# Side-chain swaps in a nanobody designed against YbeY

The target is the endoribonuclease YbeY from an unclassified Chloroflexota bacterium.

Target sequence: MRLGIQVDERFKGGVRESWLQWVVECALSQSAVDRDVEMGIFITDDETVRKLNRDYRGVDEPTDVLSFALTEERSDGESPPFVMPPDGLVRLGEVVVSYPRAAEQAQEKGHIIETEIALLVAHGTLHLLGYDHDRPERERQMRAIEERVLSRVEARGPETGSSDGV

Starting nanobody, numbered sequentially along the chain: QVQLQESGGGLVQPGGSLRLSCAASGTDLGVIGMGWYRQAPGKERELVASIGVVFLTYYAESVEGRFTISRDNVKNTLYLQMNSLKPEDTAMYYCRDERSGSWGQGTQVTVSS

A model of the two together, with the target as the first chain:
Amino acid sequence: MRLGIQVDERFKGGVRESWLQWVVECALSQSAVDRDVEMGIFITDDETVRKLNRDYRGVDEPTDVLSFALTEERSDGESPPFVMPPDGLVRLGEVVVSYPRAAEQAQEKGHIIETEIALLVAHGTLHLLGYDHDRPERERQMRAIEERVLSRVEARGPETGSSDGV
Amino acid sequence: QVQLQESGGGLVQPGGSLRLSCAASGTDLGVIGMGWYRQAPGKERELVASIGVVFLTYYAESVEGRFTISRDNVKNTLYLQMNSLKPEDTAMYYCRDERSGSWGQGTQVTVSS
């Protein structure tokens, strides 16, 4: 896996890159992905997310997470079938998270922010893999994977990165 | 219809620099992933660098630290800044719209003493 991570400077103290990598690996391990992949995570503010939502989806509203899939067909139906890149990495796309909205949701749910970001990143990753399309079986699979990721996040606890995982 | 037009190739000495451009029409570069690829004679086309929808960049090991991919969403143009060029960088360079799979016509880069 190749994971690109960008966090706006004002939020860098609130989430670790090693945590995000672990979350993505966890989500991929719970899914049916049999190929090596590349994707990106961008942690930013509501204004940036709103601009991306407007520019990409024509919806001028903020949201907690956006996914920009490279392998998904857009609304115009002109996208070609997926073509394997020469380096053998499947380029899934990018997940964009609003840190302030994640912080609000964490507070409302009684989570630490790292847990809420993990859920949003896992959700976005599954969207890049196509789990939320017009197929009800895929949606059920997505929810099942999300539940397993949450269970693993909670079992790991707030001492993420501790040398003793027992 | 996505249309891509590369420019900026040419002949350069080892250690020199070139900047490739890829002008796009029929798509908005700010909402798609793009890549630069190259094909040397007798070889398969290989990925050199890519840029995602928002921020994500990738570089092949052979060019990392020497090449920089960027884009200008106002001009709808993708760039590849190539520094410290070596003879092994000699190839036809193509831009690709990763969503549509469309290719440009290519621009020749030749690095020779």

All structures and changes in binding described here are computed predictions, not measurements.

## CDR2 and a position in CDR3

The first trial is L56R. Put simply, it makes the binder stick less tightly in the prediction than the starting design, the initial running best. The binder's Leu56, in CDR2, lies against target Glu38, Met39, Gly40 and Glu94, and its backbone hydrogen-bonds to Glu94. Arginine might pair with those glutamates, but the variant cannot be placed reliably, suggesting that leucine's fit matters more than complementary charge.

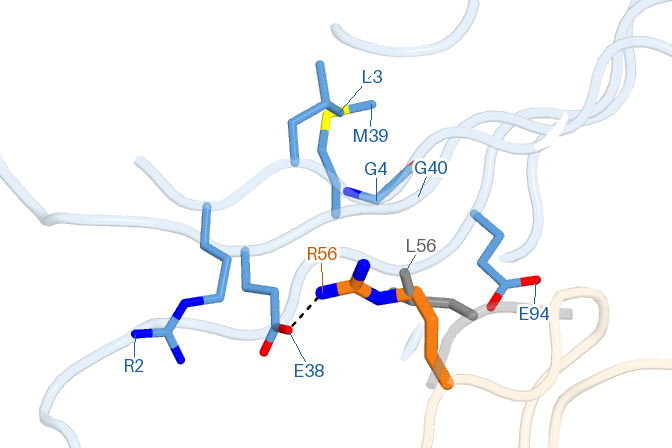
L56R near target Glu38, Met39, Gly40 and Glu94, with the old side chain gray, the new one orange and target residues blue. Only one of the repeated predictions is pictured each time, with dashes for its possible hydrogen bonds; the description keeps to bonds found in a majority of the models.

It would seem that V54Y/L56F leaves predicted affinity much lower. The binder's Val54 sits among target Phe42, Leu52, Phe68 and Glu94, and also bonds to Glu94 through its backbone. The variant's position is uncertain. Two aromatic rings may crowd the site, though neither swap can be blamed individually.

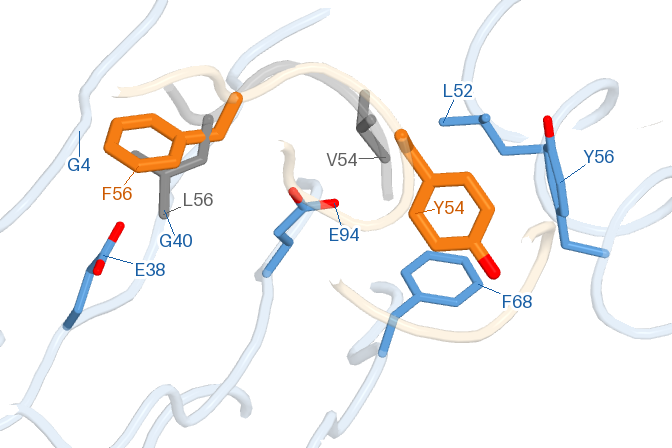
V54Y/L56F near target Glu38, Leu52, Phe68 and Glu94.

In the model, G101L renders the binder about as sticky toward the target as the running best. Neither glycine nor leucine makes lasting contact from this CDR3 position, so the added hydrophobic surface apparently finds no partner. The swap is not kept.

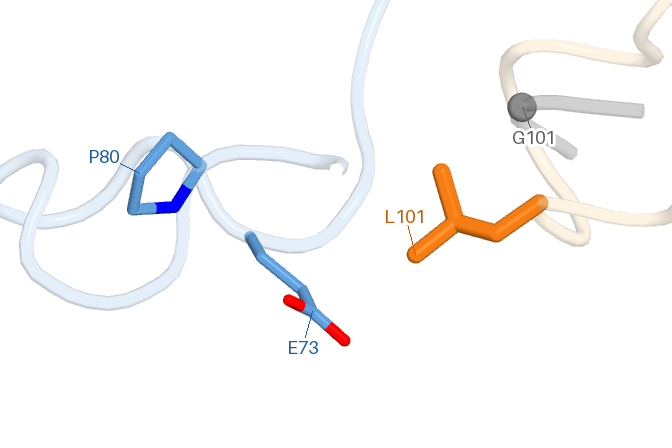
G101L with target Glu73 and Pro80.

Probably, V54G leaves the binder holding less tightly, the calculation indicates. Glycine removes the side chain that meets target Phe42, Leu52 and Phe68, and no dependable binding mode emerges. A likely cost is an unfilled hydrophobic pocket, perhaps along with a floppier loop.

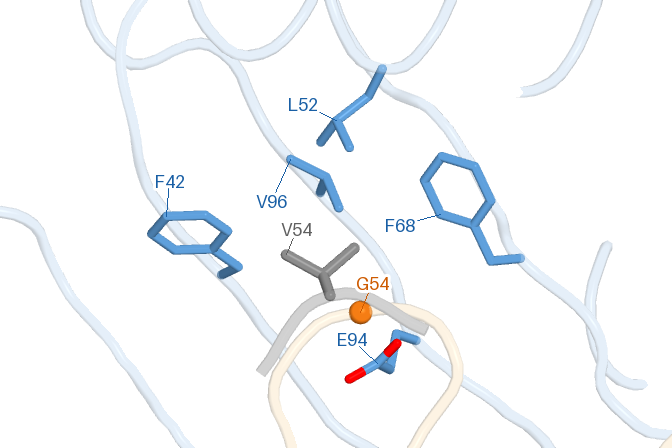
V54G laid onto the earlier design's pose, near target Phe42, Leu52 and Phe68.

Put simply, L56E is predicted to make the binder stick much less tightly. It puts an acid where leucine meets target Glu38 and Glu94, and the geometry becomes uncertain. Since arginine also loses here, losing leucine's nonpolar surface seems costly in itself, and repulsion could explain glutamate's larger penalty.

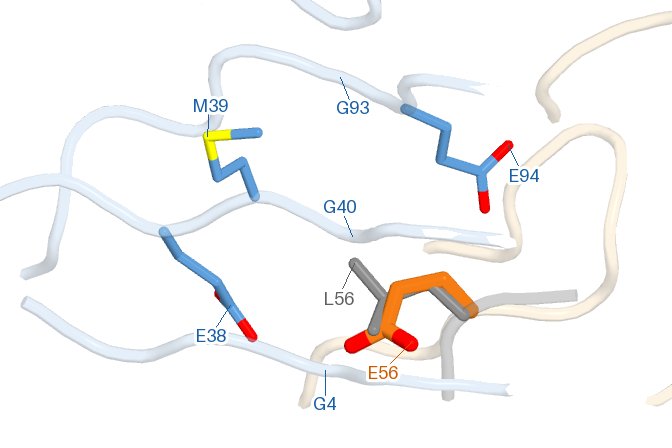
L56E near target Glu38, Met39, Gly40 and Glu94.

## CDR1 and the middle of CDR2

It would seem that G33R/V54T leaves modelled affinity lower. The binder's Gly33, in CDR1, only grazes target Leu70, and arginine adds considerable bulk there. Threonine keeps Val54's shape but brings a hydroxyl into largely hydrophobic surroundings. Either swap could account for the loss, and the variant has no well-defined placement.

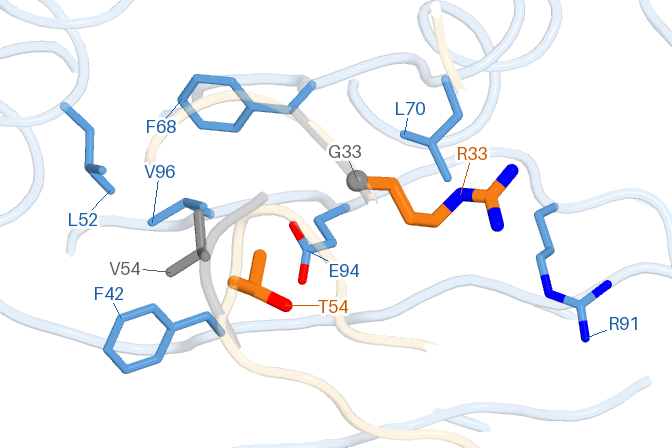
G33R/V54T laid onto the earlier design's pose, near target Phe42, Phe68, Leu70 and Arg91.

In the prediction, V54H renders the binder far less sticky toward the target. Histidine is larger and more polar than the valine nestled against target Phe42, Leu52 and Phe68, and its contacts cannot be established. As even glycine costs less, a misfitting side chain appears more damaging here than an absent one.

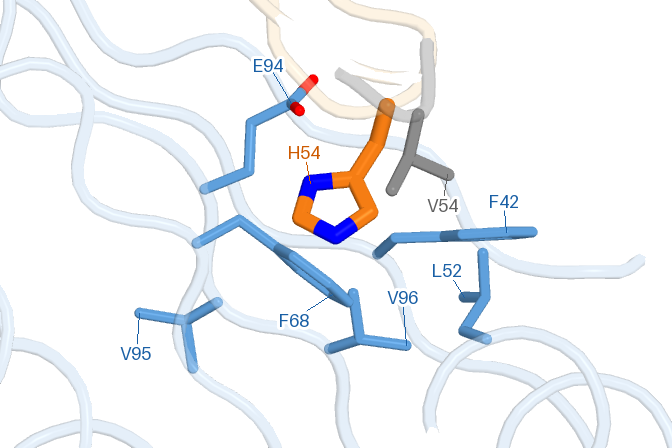
V54H laid onto the earlier design's pose, near target Phe42, Leu52, Phe68 and Val96.

Probably, F55Q leaves the binder with a looser computed grip. The binder's Phe55 covers two target strands, at Gly4, Ile5 and Gln6 and at Gly40, Ile41 and Phe42, and meets Glu94, to which its backbone bonds. The glycines plausibly leave a flat floor for a ring. Flexible, polar glutamine would cover it poorly, and the variant is not confidently positioned.

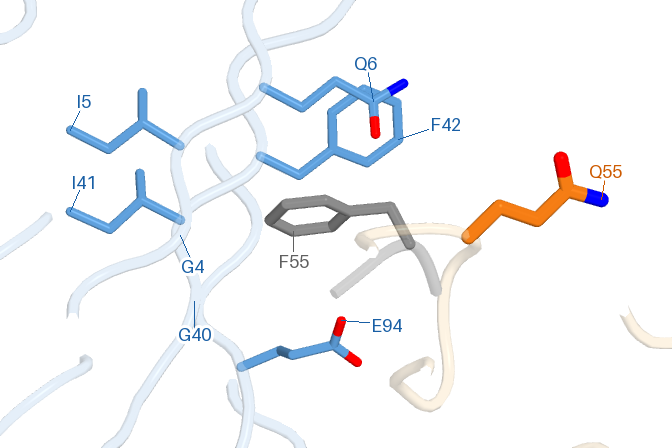
F55Q near target Gly4, Gln6, Gly40 and Phe42.

Put simply, V54H/L56H makes predicted binding much weaker. Polar rings replace both the valine against target Phe68 and the leucine against target Met39, leaving the arrangement unresolved. V54H alone already causes a large drop, so this trial says little about histidine at binder position 56.

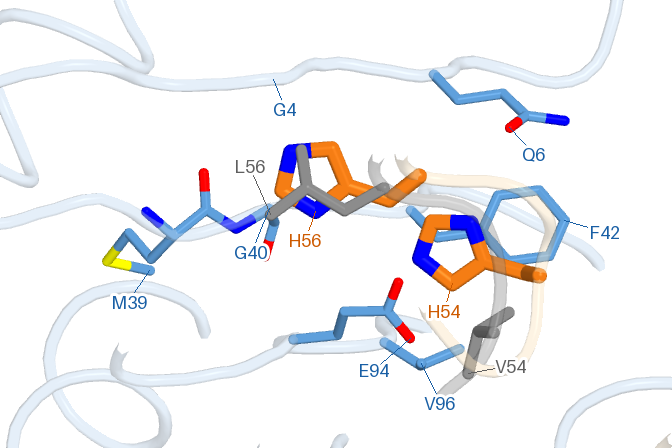
V54H/L56H near target Met39, Gly40, Phe42 and Glu94.

## The CDR2 and CDR3 contact surfaces

It would seem that S50E/R99W leaves computed affinity lower. The binder's Ser50, in CDR2, brushes target Arg91, while its Arg99, in CDR3, lightly meets target Tyr56, Leu70, Glu72 and Arg74. A salt bridge from the new glutamate to Arg91 is conceivable, but no trustworthy structure supports it. Such faint starting contacts do not explain the loss.

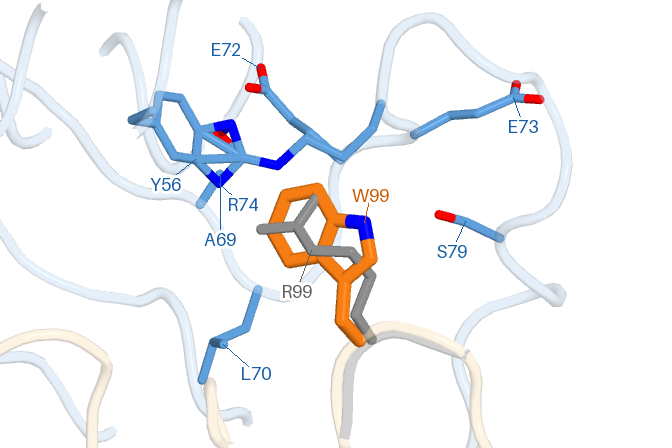
R99W laid onto the earlier design's pose, near target Tyr56, Leu70, Glu72 and Arg74.

In the model, V53L renders the binder far less sticky toward the target. The binder's Val53 rests on target Phe68 and hydrogen-bonds to Glu94 through its backbone, whereas the leucine variant has no settled position. Both residues are hydrophobic, so shape is the likelier problem: leucine reaches farther and may push the loop away from Glu94.

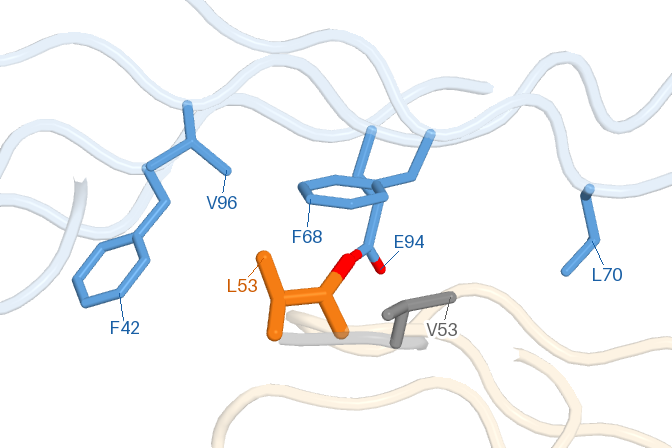
V53L near target Phe68, Leu70 and Glu94.

Probably, F55W leaves the binder holding less tightly, according to the prediction. Tryptophan remains aromatic, yet phenylalanine's contacts over target Gly4, Gly40 and Phe42 cannot be confirmed for it. The larger double ring may not fit this surface.

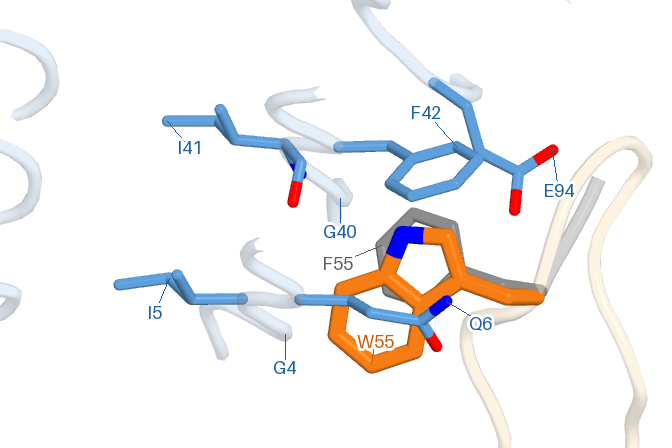
F55W laid onto the earlier design's pose, near target Gly4, Gln6, Gly40 and Phe42.

Put simply, F55Y/R99E is expected to make the binder stick much less tightly. One swap adds a hydroxyl to the ring covering the target's strands, and the other reverses a charge near target Glu72 and Arg74. With the placement uncertain and the swaps made together, neither can be singled out.

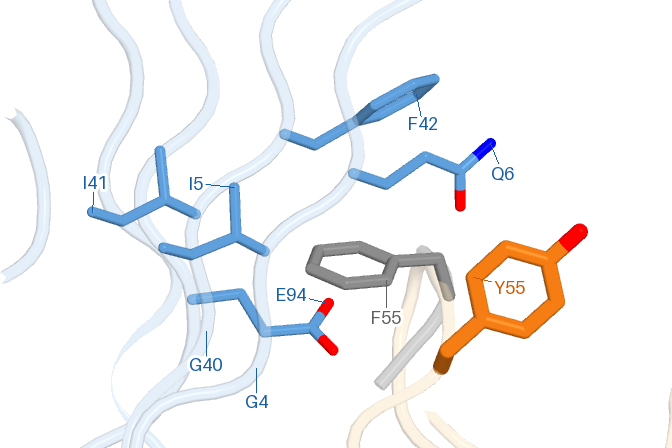
F55Y near target Gly4, Ile5, Gly40 and Phe42.

It would seem that F55H leaves predicted affinity lower. Histidine offers the target's Gly4 and Gly40 a flat ring, but a smaller, more polar one, and no reliable complex results. Taken with glutamine and tryptophan, this suggests that phenylalanine's size and nonpolar character both matter.

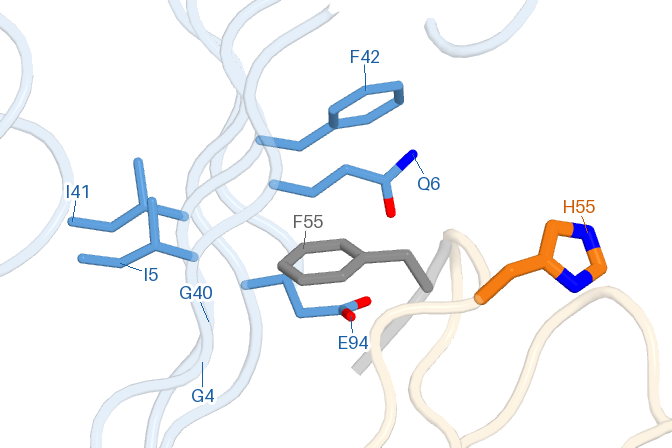
F55H near target Gly4, Gln6, Gly40 and Phe42.

## CDR1 and the flanks of CDR2

In the calculation, G33D renders the binder less sticky toward the target. Glycine's slight contact with target Leu70 gives little explanation, and aspartate's contacts are unknown. Position 33 may have little room for a side chain, which would also be consistent with G33R/V54T.

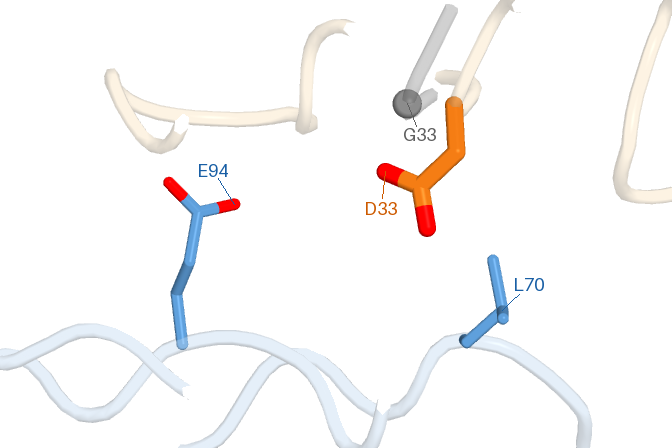
G33D with target Leu70 and Glu94.

Probably, F55M/Y58S leaves the binder with a weaker modelled hold. Methionine is hydrophobic but lacks Phe55's flat face. Serine shortens the binder's Tyr58, a CDR2 residue that only skims target Arg2, Glu38, Asp87 and Arg91. The variant's orientation is unclear. The other losses at position 55 make methionine a suspect, although this trial does not isolate it.

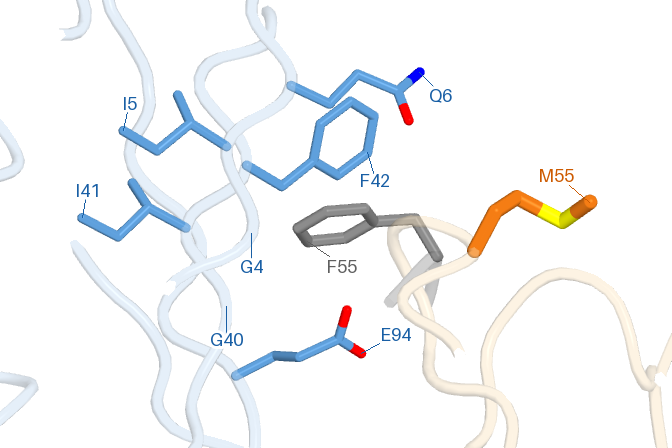
F55M near target Gly4, Gly40, Ile41 and Phe42.

Put simply, V31N/Y58S makes the binder stick much more tightly in the prediction, and it becomes the running best. In CDR1, Asn31 lies against target Tyr56, as valine did. Ser58 replaces tyrosine's glancing contacts with hydrogen bonds to target Glu38 and Arg91. The binder's framework also engages, with Glu46 against target Pro86 and Leu47 against target Pro85 and Arg91. The smaller serine may let this face approach more closely, but neither swap is tested alone, so the credit belongs to the pair.

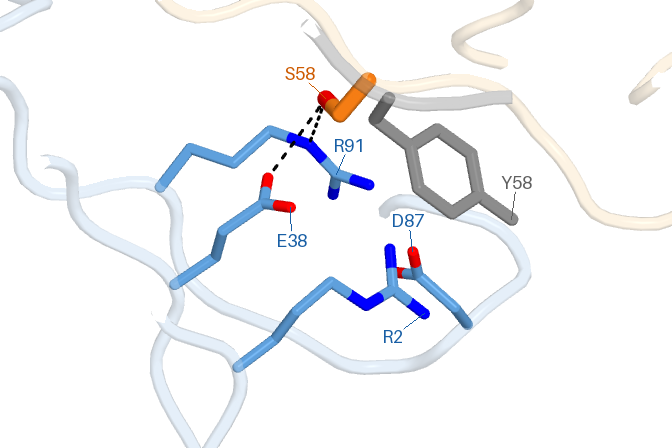
Y58S near target Arg2, Glu38, Asp87 and Arg91.

It would seem that G52Y, added to V31N/Y58S, leaves predicted affinity higher, and it too is carried forward. The binder's Gly52, in CDR2, has only marginal contact with target Leu70 and Glu94. Tyrosine fits against target Glu38, Leu70, Arg91, Gly93 and Glu94 and hydrogen-bonds to Glu38, while the binder's Ser50 gains a hydrogen bond to Arg91. The ring apparently fills vacant space, with its hydroxyl suited to the charged rim.

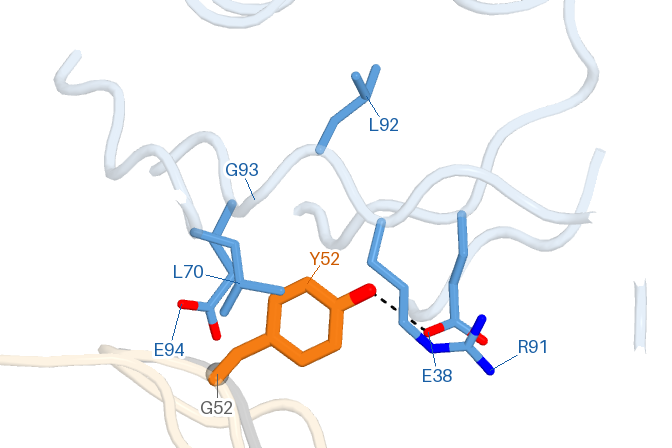
G52Y near target Glu38, Leu70, Arg91, Gly93 and Glu94.

## The complete interface

The best design overall carries V31N/G52Y/Y58S. It is predicted to bind much more tightly than the starting nanobody, and its interface is modelled with confidence.

Final sequence: QVQLQESGGGLVQPGGSLRLSCAASGTDLGNIGMGWYRQAPGKERELVASIYVVFLTSYAESVEGRFTISRDNVKNTLYLQMNSLKPEDTAMYYCRDERSGSWGQGTQVTVSS

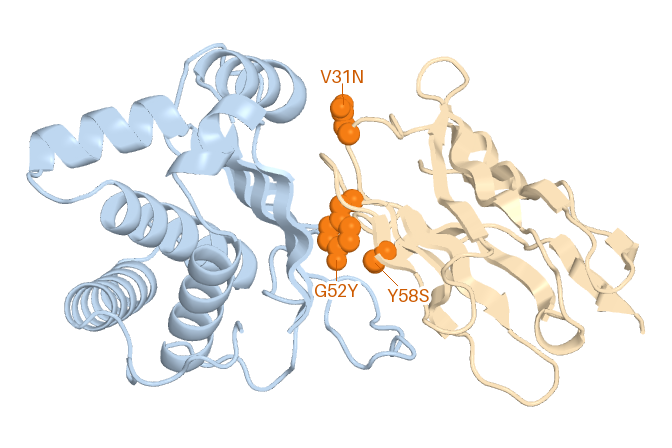
The final complex, with the target pale blue, the binder pale orange and side chains that differ from the start as orange spheres.

The predictions favor an interface centered on CDR2, with the backbone of binder residues 53 to 56 hydrogen-bonded to target Glu94. Here they prefer the original side chains: compact valine at 53 against target Phe68, valine at 54 among target Phe42, Leu52, Phe68 and Val96, phenylalanine at 55 over target Gly4 and Gly40, and leucine at 56 against target Met39.

Beside this core, target Glu38 and Arg91 appear to suit neutral hydroxyl groups, supplied by the binder's Tyr52, Ser50 and Ser58. Ser58 is favored in company with Asn31, which rests on target Tyr56. Further modelled support comes from the binder's framework, where Tyr37, Glu46, Leu47 and Trp103 meet the target loop bearing Val83, Pro85 and Pro86, and from CDR3, which contacts target Leu70, Glu72, Arg74 and Pro81.

The predictions argue against enlarging binder position 53, emptying 54 or giving it a polar ring, replacing Phe55 with polar or bulkier residues, and placing either charge at 56 or an acid at 33. They favor leaving the hydrophobic core intact and adding well-fitted contacts around it.